User: How can a nanobody grip a largely helical site where acidic and basic side chains are mixed with leucines and valines? The target is a DUF3077 domain-containing protein from Gammaproteobacteria.

Target: MTKGLPDPPVRATTAASSFSTCESSHPPLFAVRSGVDYEDALVHLSTLLKGAFATNLKALELAKGTCRDLLLSNDHGLDSAKAVVEALLDGVERQQLAGRKVVPGI

Starting nanobody: EVQLVESGGGLVQPGGSLRLSCVGSGRVERFPFMGWYRQAPGQEPEFLARIDVLGKAKYADSVKGRFTISRDLAKSTVYLQMDYLKPEDTAVYYCNALRVSLREEAWGQGTQVTVSS

Reply: It has to cover greasy surface without leaving nearby charges stripped of water and unpaired. The structures and binding effects here are all computational predictions, with no experimental measurement behind them. Numbering runs sequentially along each chain. Each step mutates the nanobody and is compared with the working design, the best so far. The starting nanobody has no reliable placement on the target.

User: What happens in CDR2 with glutamate in place of Asp52, arginine in place of Leu54 and serine in place of Gly55?

Reply: Together they are predicted to weaken binding. Neither version docks convincingly, so contacts cannot explain why.

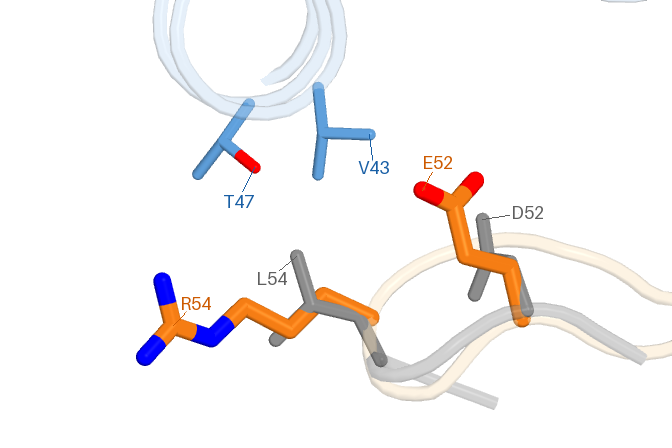
Mutations to Glu52 and Arg54 near target Val43 and Thr47, with the old binder laid onto the new pose; old side chains are gray, new ones orange and target residues blue. In every panel, a dashed line is a polar contact in that particular model; the description keeps to bonds found in a majority of the models.

User: And leucine in place of Arg30, in CDR1?

Reply: This is also predicted to weaken binding. It removes a positive charge, but there is still no dependable interface to interpret.

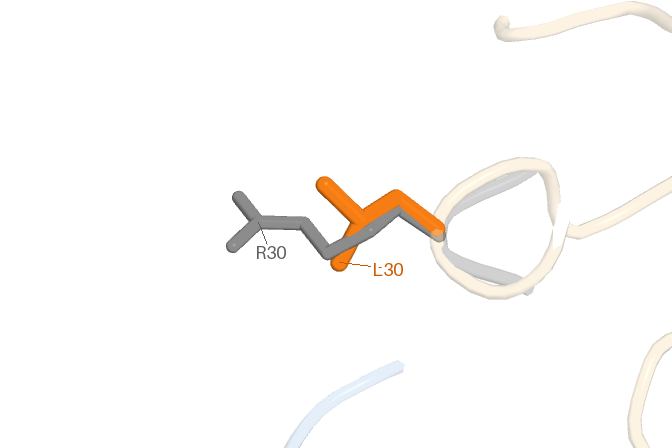
Leucine in place of Arg30, with no target residue close enough to draw.

User: What about tyrosine in place of Phe33, in the same loop?

Reply: The added hydroxyl is predicted to weaken binding, with the placement still unresolved.

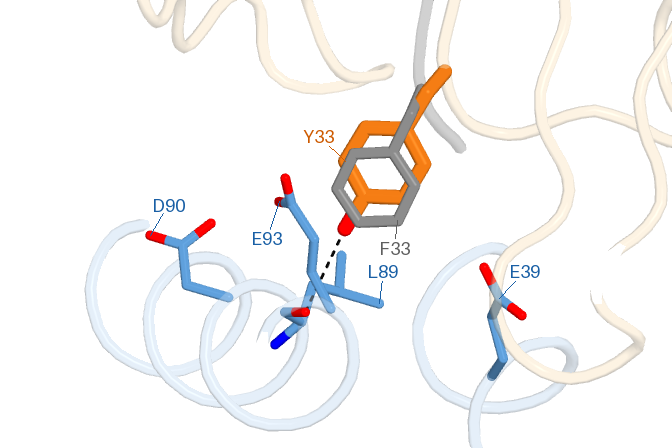
Tyrosine in place of Phe33, beside target Glu39, Leu89, Asp90 and Glu93.

User: Alanine in place of Arg50 in CDR2, with methionine in place of Leu98 in CDR3?

Reply: The pair is predicted to weaken binding, again without trustworthy contacts. The starting sequence remains the working design.

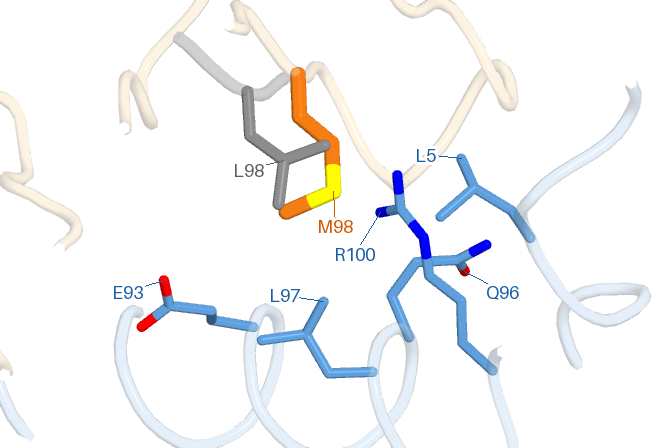
Methionine in place of Leu98, near target Glu93, Gln96, Leu97 and Arg100.

User: How about isoleucine in place of Val53 and arginine in place of Leu102?

Reply: This step is predicted to strengthen binding, and a well-defined complex emerges. In CDR2, Ile53 rests against target Val43 and Ser46 and has a backbone hydrogen bond with target Lys50. In CDR3, Arg102 forms a salt bridge with target Asp40. Extra hydrophobic bulk and a matched charge could each help, but their shares cannot be separated. Both enter the working design.

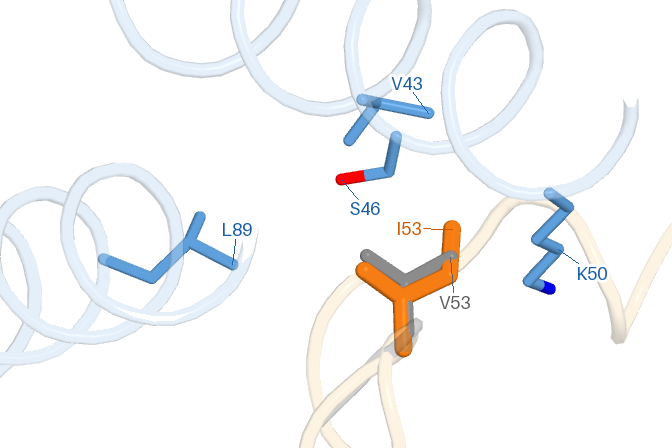
Isoleucine in place of Val53, beside target Val43, Ser46, Lys50 and Leu89.

User: What of tyrosine in place of Lys56, glutamine in place of Leu98 and asparagine in place of Val100?

Reply: They are predicted to weaken binding greatly, and the placement becomes uncertain. Beforehand, CDR2's Lys56 contacts target Glu86 and pairs with target Asp90, while the binder's Leu98 and Val100 both cover target Leu97. Losing a salt bridge and making hydrophobic contacts polar are both plausible causes.

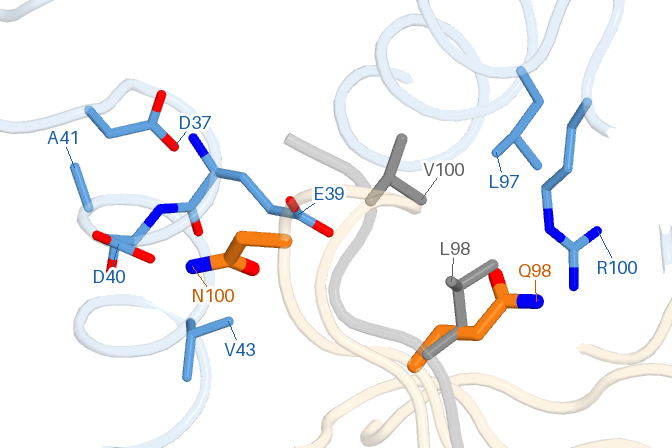
Mutations to Gln98 and Asn100, laid onto the earlier pose near target Glu39, Leu97 and Arg100.

User: Arginine in place of Ile53, glutamate in place of Leu54 and tyrosine in place of Val100?

Reply: This set is predicted to weaken binding sharply, leaving no credible pose. In the working design, Ile53 and Leu54 cover helical surface that includes target Val43, Ser46 and Val85, and Val100 sits against target Val92, Gln96 and Leu97. These spots may reject charges or a large ring, though no single mutation can be blamed.

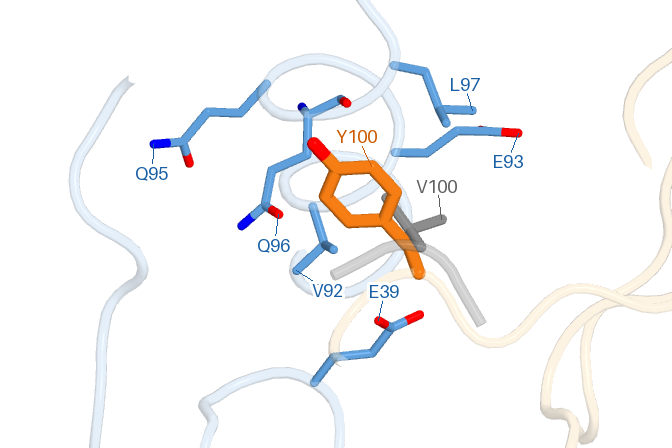
Tyrosine in place of Val100, laid onto the earlier pose near target Glu39, Val92, Gln96 and Leu97.

User: What about glutamine in place of Phe33, with leucine in place of Gly55?

Reply: The two are predicted to weaken binding. Phe33 lies against target Leu89 and Glu93, whereas glutamine offers only a hydrogen bond to the latter. Gly55 grazes target Glu86, and leucine there finds no lasting partner. Lost ring packing may matter, even though binder Arg99 gains a salt bridge with target Asp37.

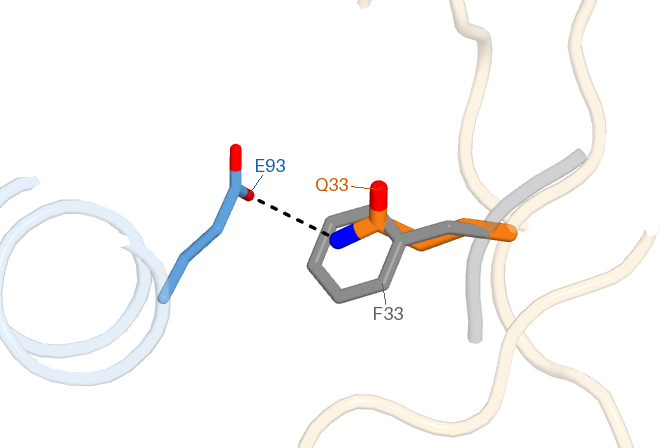
Glutamine in place of Phe33 near target Glu93, with the old binder laid onto the new pose.

User: How does tyrosine in place of Phe33 fare in this working design?

Reply: It is predicted to weaken binding severely, and the pose is no longer reliable. The surroundings of target Leu89 and Glu93 may not accommodate the hydroxyl in this background.

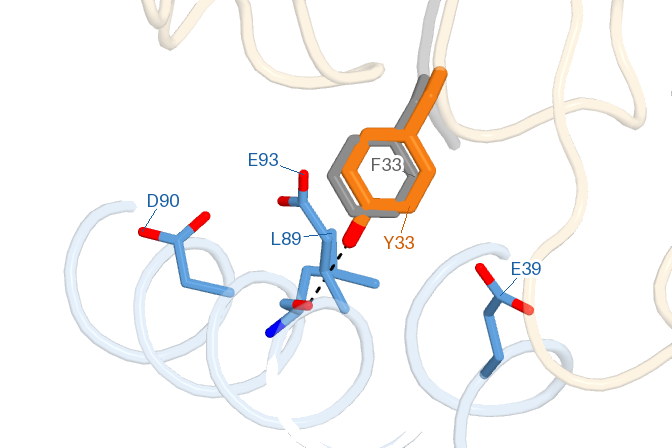
Tyrosine in place of Phe33, with target Glu39, Leu89, Asp90 and Glu93.

User: And aspartate in place of Ile53, with alanine in place of Arg102?

Reply: That combination is predicted to weaken binding greatly, with no settled docking. It puts an acid where isoleucine meets target Val43 and removes the arginine paired with target Asp40. Either change could be costly.

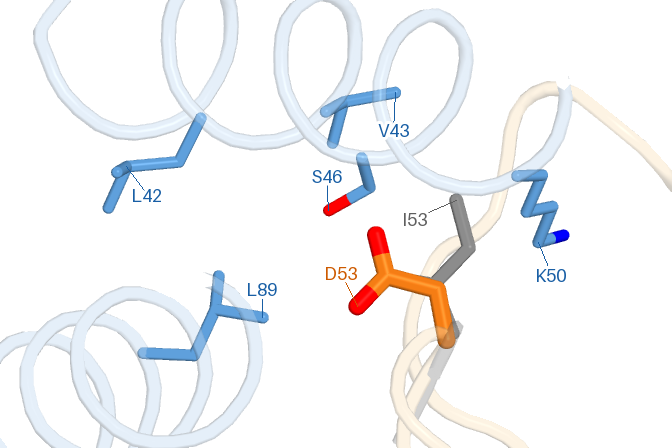
Aspartate in place of Ile53, laid onto the earlier pose near target Val43, Ser46 and Lys50.

User: Valine in place of Phe33?

Reply: Valine is predicted to weaken binding sharply and leaves the pose in doubt. Although hydrophobic, it is probably too short to replace the ring against target Leu89 and Glu93.

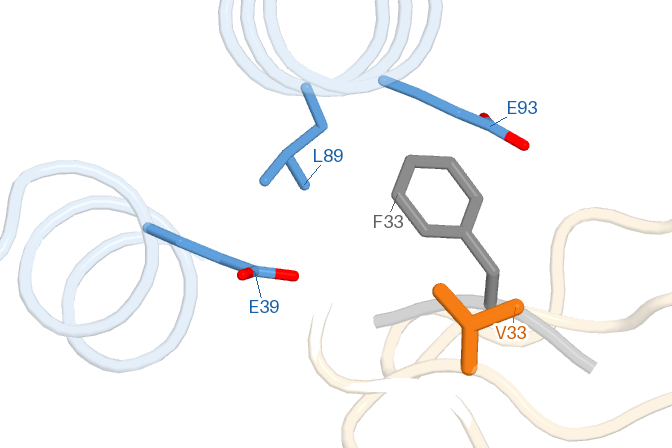
Valine in place of Phe33, near target Glu39, Leu89 and Glu93.

User: What does glycine in place of Arg99 do?

Reply: It is predicted to weaken binding, and the complex loses definition. Arg99 forms a salt bridge with target Asp40, so glycine removes that attraction and may also loosen CDR3.

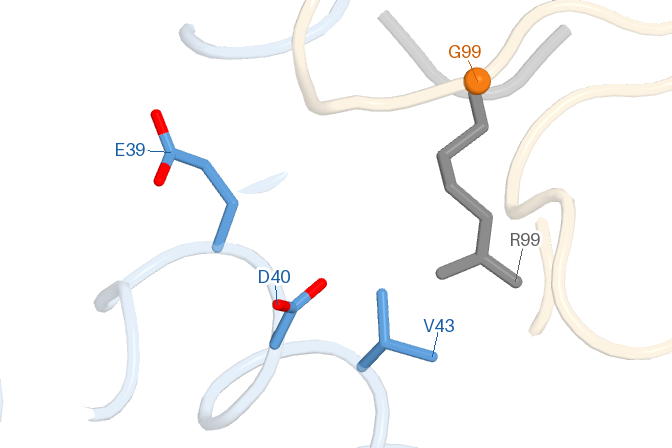
Glycine in place of Arg99, near target Glu39, Asp40 and Val43.

User: And tyrosine in place of Asp52?

Reply: This mutation is predicted to strengthen binding greatly. The aspartate sits close to target Glu86 and Asp90, acid against acid. Tyrosine instead lies across target Leu89, Asp90 and Glu93 and hydrogen-bonds to that Asp90. Binder Phe33 also gains contact with target Val92 and Leu97. Relieved repulsion and broader packing apparently outweigh the losses, which include binder Arg50's salt bridge with target Asp90. Tyr52 joins the working design.

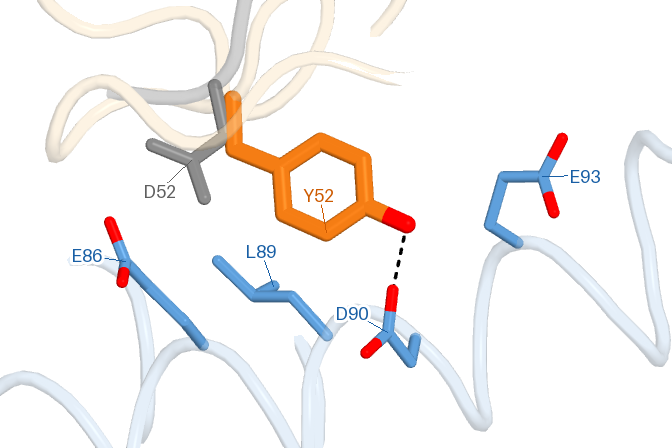
Tyrosine in place of Asp52, beside target Glu86, Leu89, Asp90 and Glu93.

User: What about leucine in place of Arg30 together with tyrosine in place of Phe33?

Reply: They are predicted to weaken binding substantially. Leu30 settles against target Val43, which arginine only brushes. Tyr33 hydrogen-bonds to the backbone of target Leu89 but loses phenylalanine's contacts with target Val92 and Leu97. Binder Arg50 also leaves that leucine, so poorer coverage of this patch may be the cost.

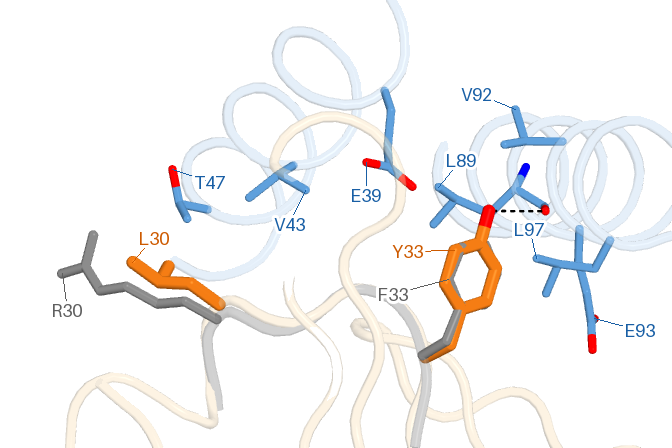
Mutations to Leu30 and Tyr33, with target Val43, Leu89, Val92, Glu93 and Leu97.

User: And leucine in place of Arg30, tyrosine in place of Phe33 and valine in place of Leu98?

Reply: The trio is predicted to strengthen binding, and all three are carried forward. Leu30 again meets target Val43, while Tyr33 now makes its hydrogen bond and also keeps the ring's contact with target Leu97. Val98 touches that same residue, as leucine does. Binder Ser101 gains a hydrogen bond to target Asp37, though binder Arg99 loses its salt bridge.

Only Val98 separates this step from the previous one, so it accounts for the reversal in this background. Its smaller side chain may leave room for Tyr33 to settle, but its effect alone is unknown.

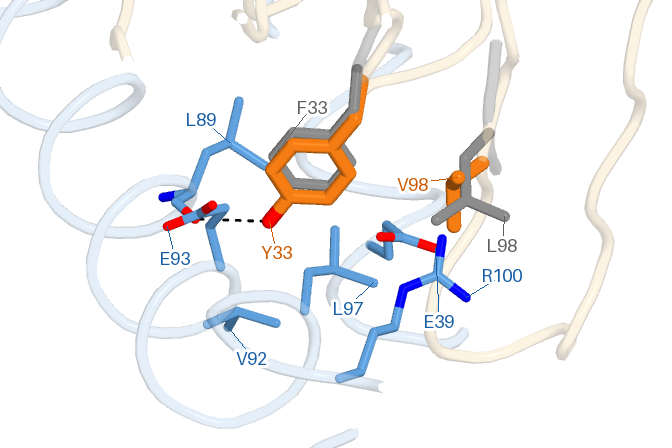
Mutations to Tyr33 and Val98, with target Leu89, Val92, Glu93, Leu97 and Arg100.

User: What of phenylalanine in place of Tyr33, with lysine in place of Arg50?

Reply: This pair is predicted to weaken binding greatly. Lysine keeps the salt bridge with target Glu93 but lacks arginine's packing against target Glu93 and Leu97. Phe33 has neither the hydrogen bond nor the contact with target Leu97. Preserving charge seems insufficient here.

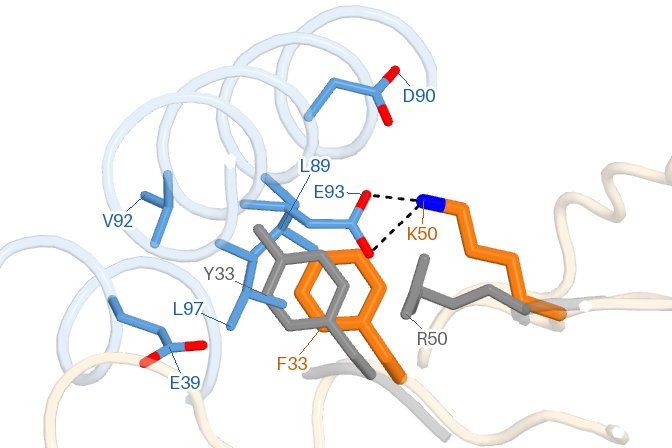
Mutations to Phe33 and Lys50, with target Leu89, Asp90, Glu93 and Leu97.

User: And phenylalanine in place of Tyr33 by itself?

Reply: It is predicted to leave binding about the same, and the working design keeps Tyr33. The hydrogen bond goes, but the ring covers target Leu89, Val92, Glu93 and Leu97, and binder Arg99 regains its salt bridge. The hydroxyl therefore looks dispensable, which points to Lys50 as the previous step's problem, at least alongside Phe33.

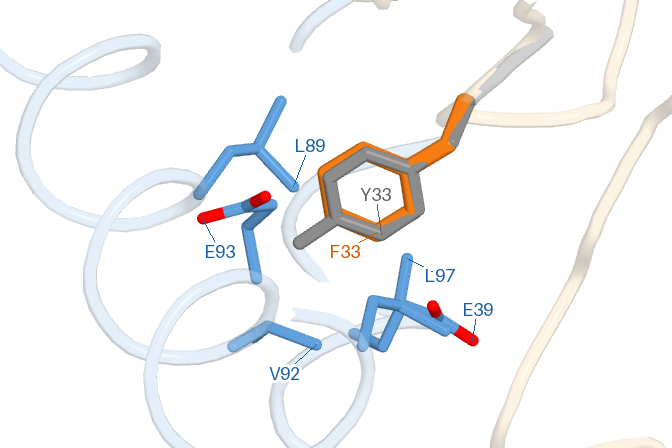
Phenylalanine in place of Tyr33, beside target Leu89, Val92, Glu93 and Leu97.

User: Methionine in place of Tyr33?

Reply: That is predicted to weaken binding. Methionine touches target Val92 and Glu93 but gives up tyrosine's contacts with target Leu89 and Leu97. A flexible chain probably fills this space less well than a flat ring.

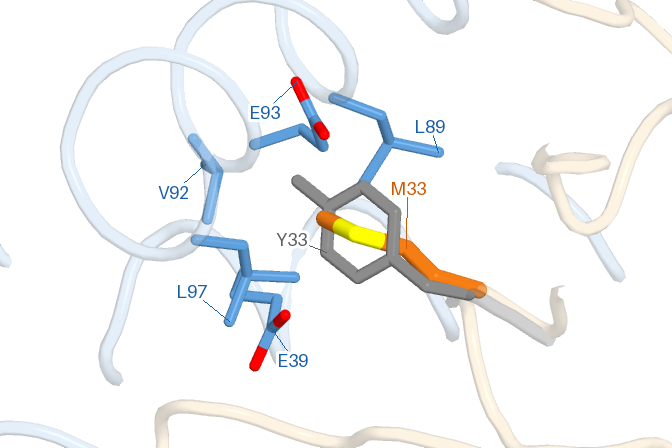
Methionine in place of Tyr33, near target Leu89, Val92, Glu93 and Leu97.

User: What about arginine in place of Tyr52?

Reply: It is predicted to weaken binding sharply, despite new salt bridges with target Glu86, Asp90 and Glu93. The contacts do not fully explain this. Tyrosine's packing on target Glu93 disappears, binder Tyr33 stops resting on target Leu89, and the charge pairs may not repay the cost of shedding water.

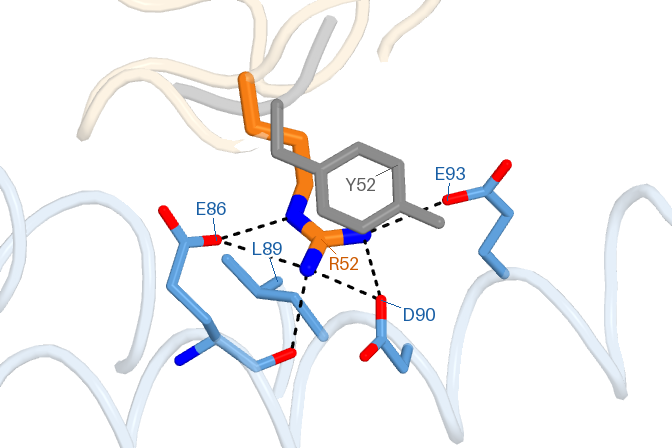
Arginine in place of Tyr52, beside target Glu86, Leu89, Asp90 and Glu93.

User: Which design comes out best overall?

Reply: The one carrying Leu30, Tyr33, Tyr52, Ile53, Val98 and Arg102. Together these mutations are predicted to strengthen binding greatly over the start, with a confidently modelled interface.

Final nanobody: EVQLVESGGGLVQPGGSLRLSCVGSGRVELFPYMGWYRQAPGQEPEFLARIYILGKAKYADSVKGRFTISRDLAKSTVYLQMDYLKPEDTAVYYCNAVRVSRREEAWGQGTQVTVSS

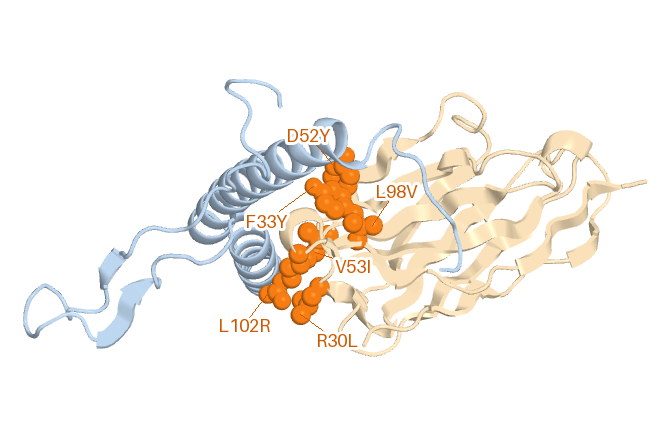
The whole final complex, with the target pale blue, the binder pale orange and side chains that differ from the start as orange spheres.

User: So what does this target want from a binder?

Reply: The predictions favor aromatic rings at binder positions 52 and 33, against the helix bearing target Leu89 and Glu93. Tyrosine at 52 gives the clearest single gain. At 33, phenylalanine serves, and tyrosine matches it only in the design containing Val98. Around them, the favored design places aliphatic side chains at binder positions 30, 53, 54, 98 and 100, covering target Val43, Val85, Val92 and Leu97.

Binder Arg50, Lys56, Lys58 and Arg102 pair with the target's acids, with Arg50 supplying packing as well. Framework Tyr37, Pro45, Tyr94 and Trp107 meet the target's tail from Val102 to Gly105, though no step tests them.

The predictions argue against aspartate or arginine at binder position 52, nonaromatic residues at 33, lysine at 50 and glycine at 99. Less certainly, because the mutations come in groups, they disfavor charges at 53 and 54, a polar side chain at 98, and polarity or bulk at 100. Overall, they favor a close hydrophobic fit, with charge pairs that do not come at its expense.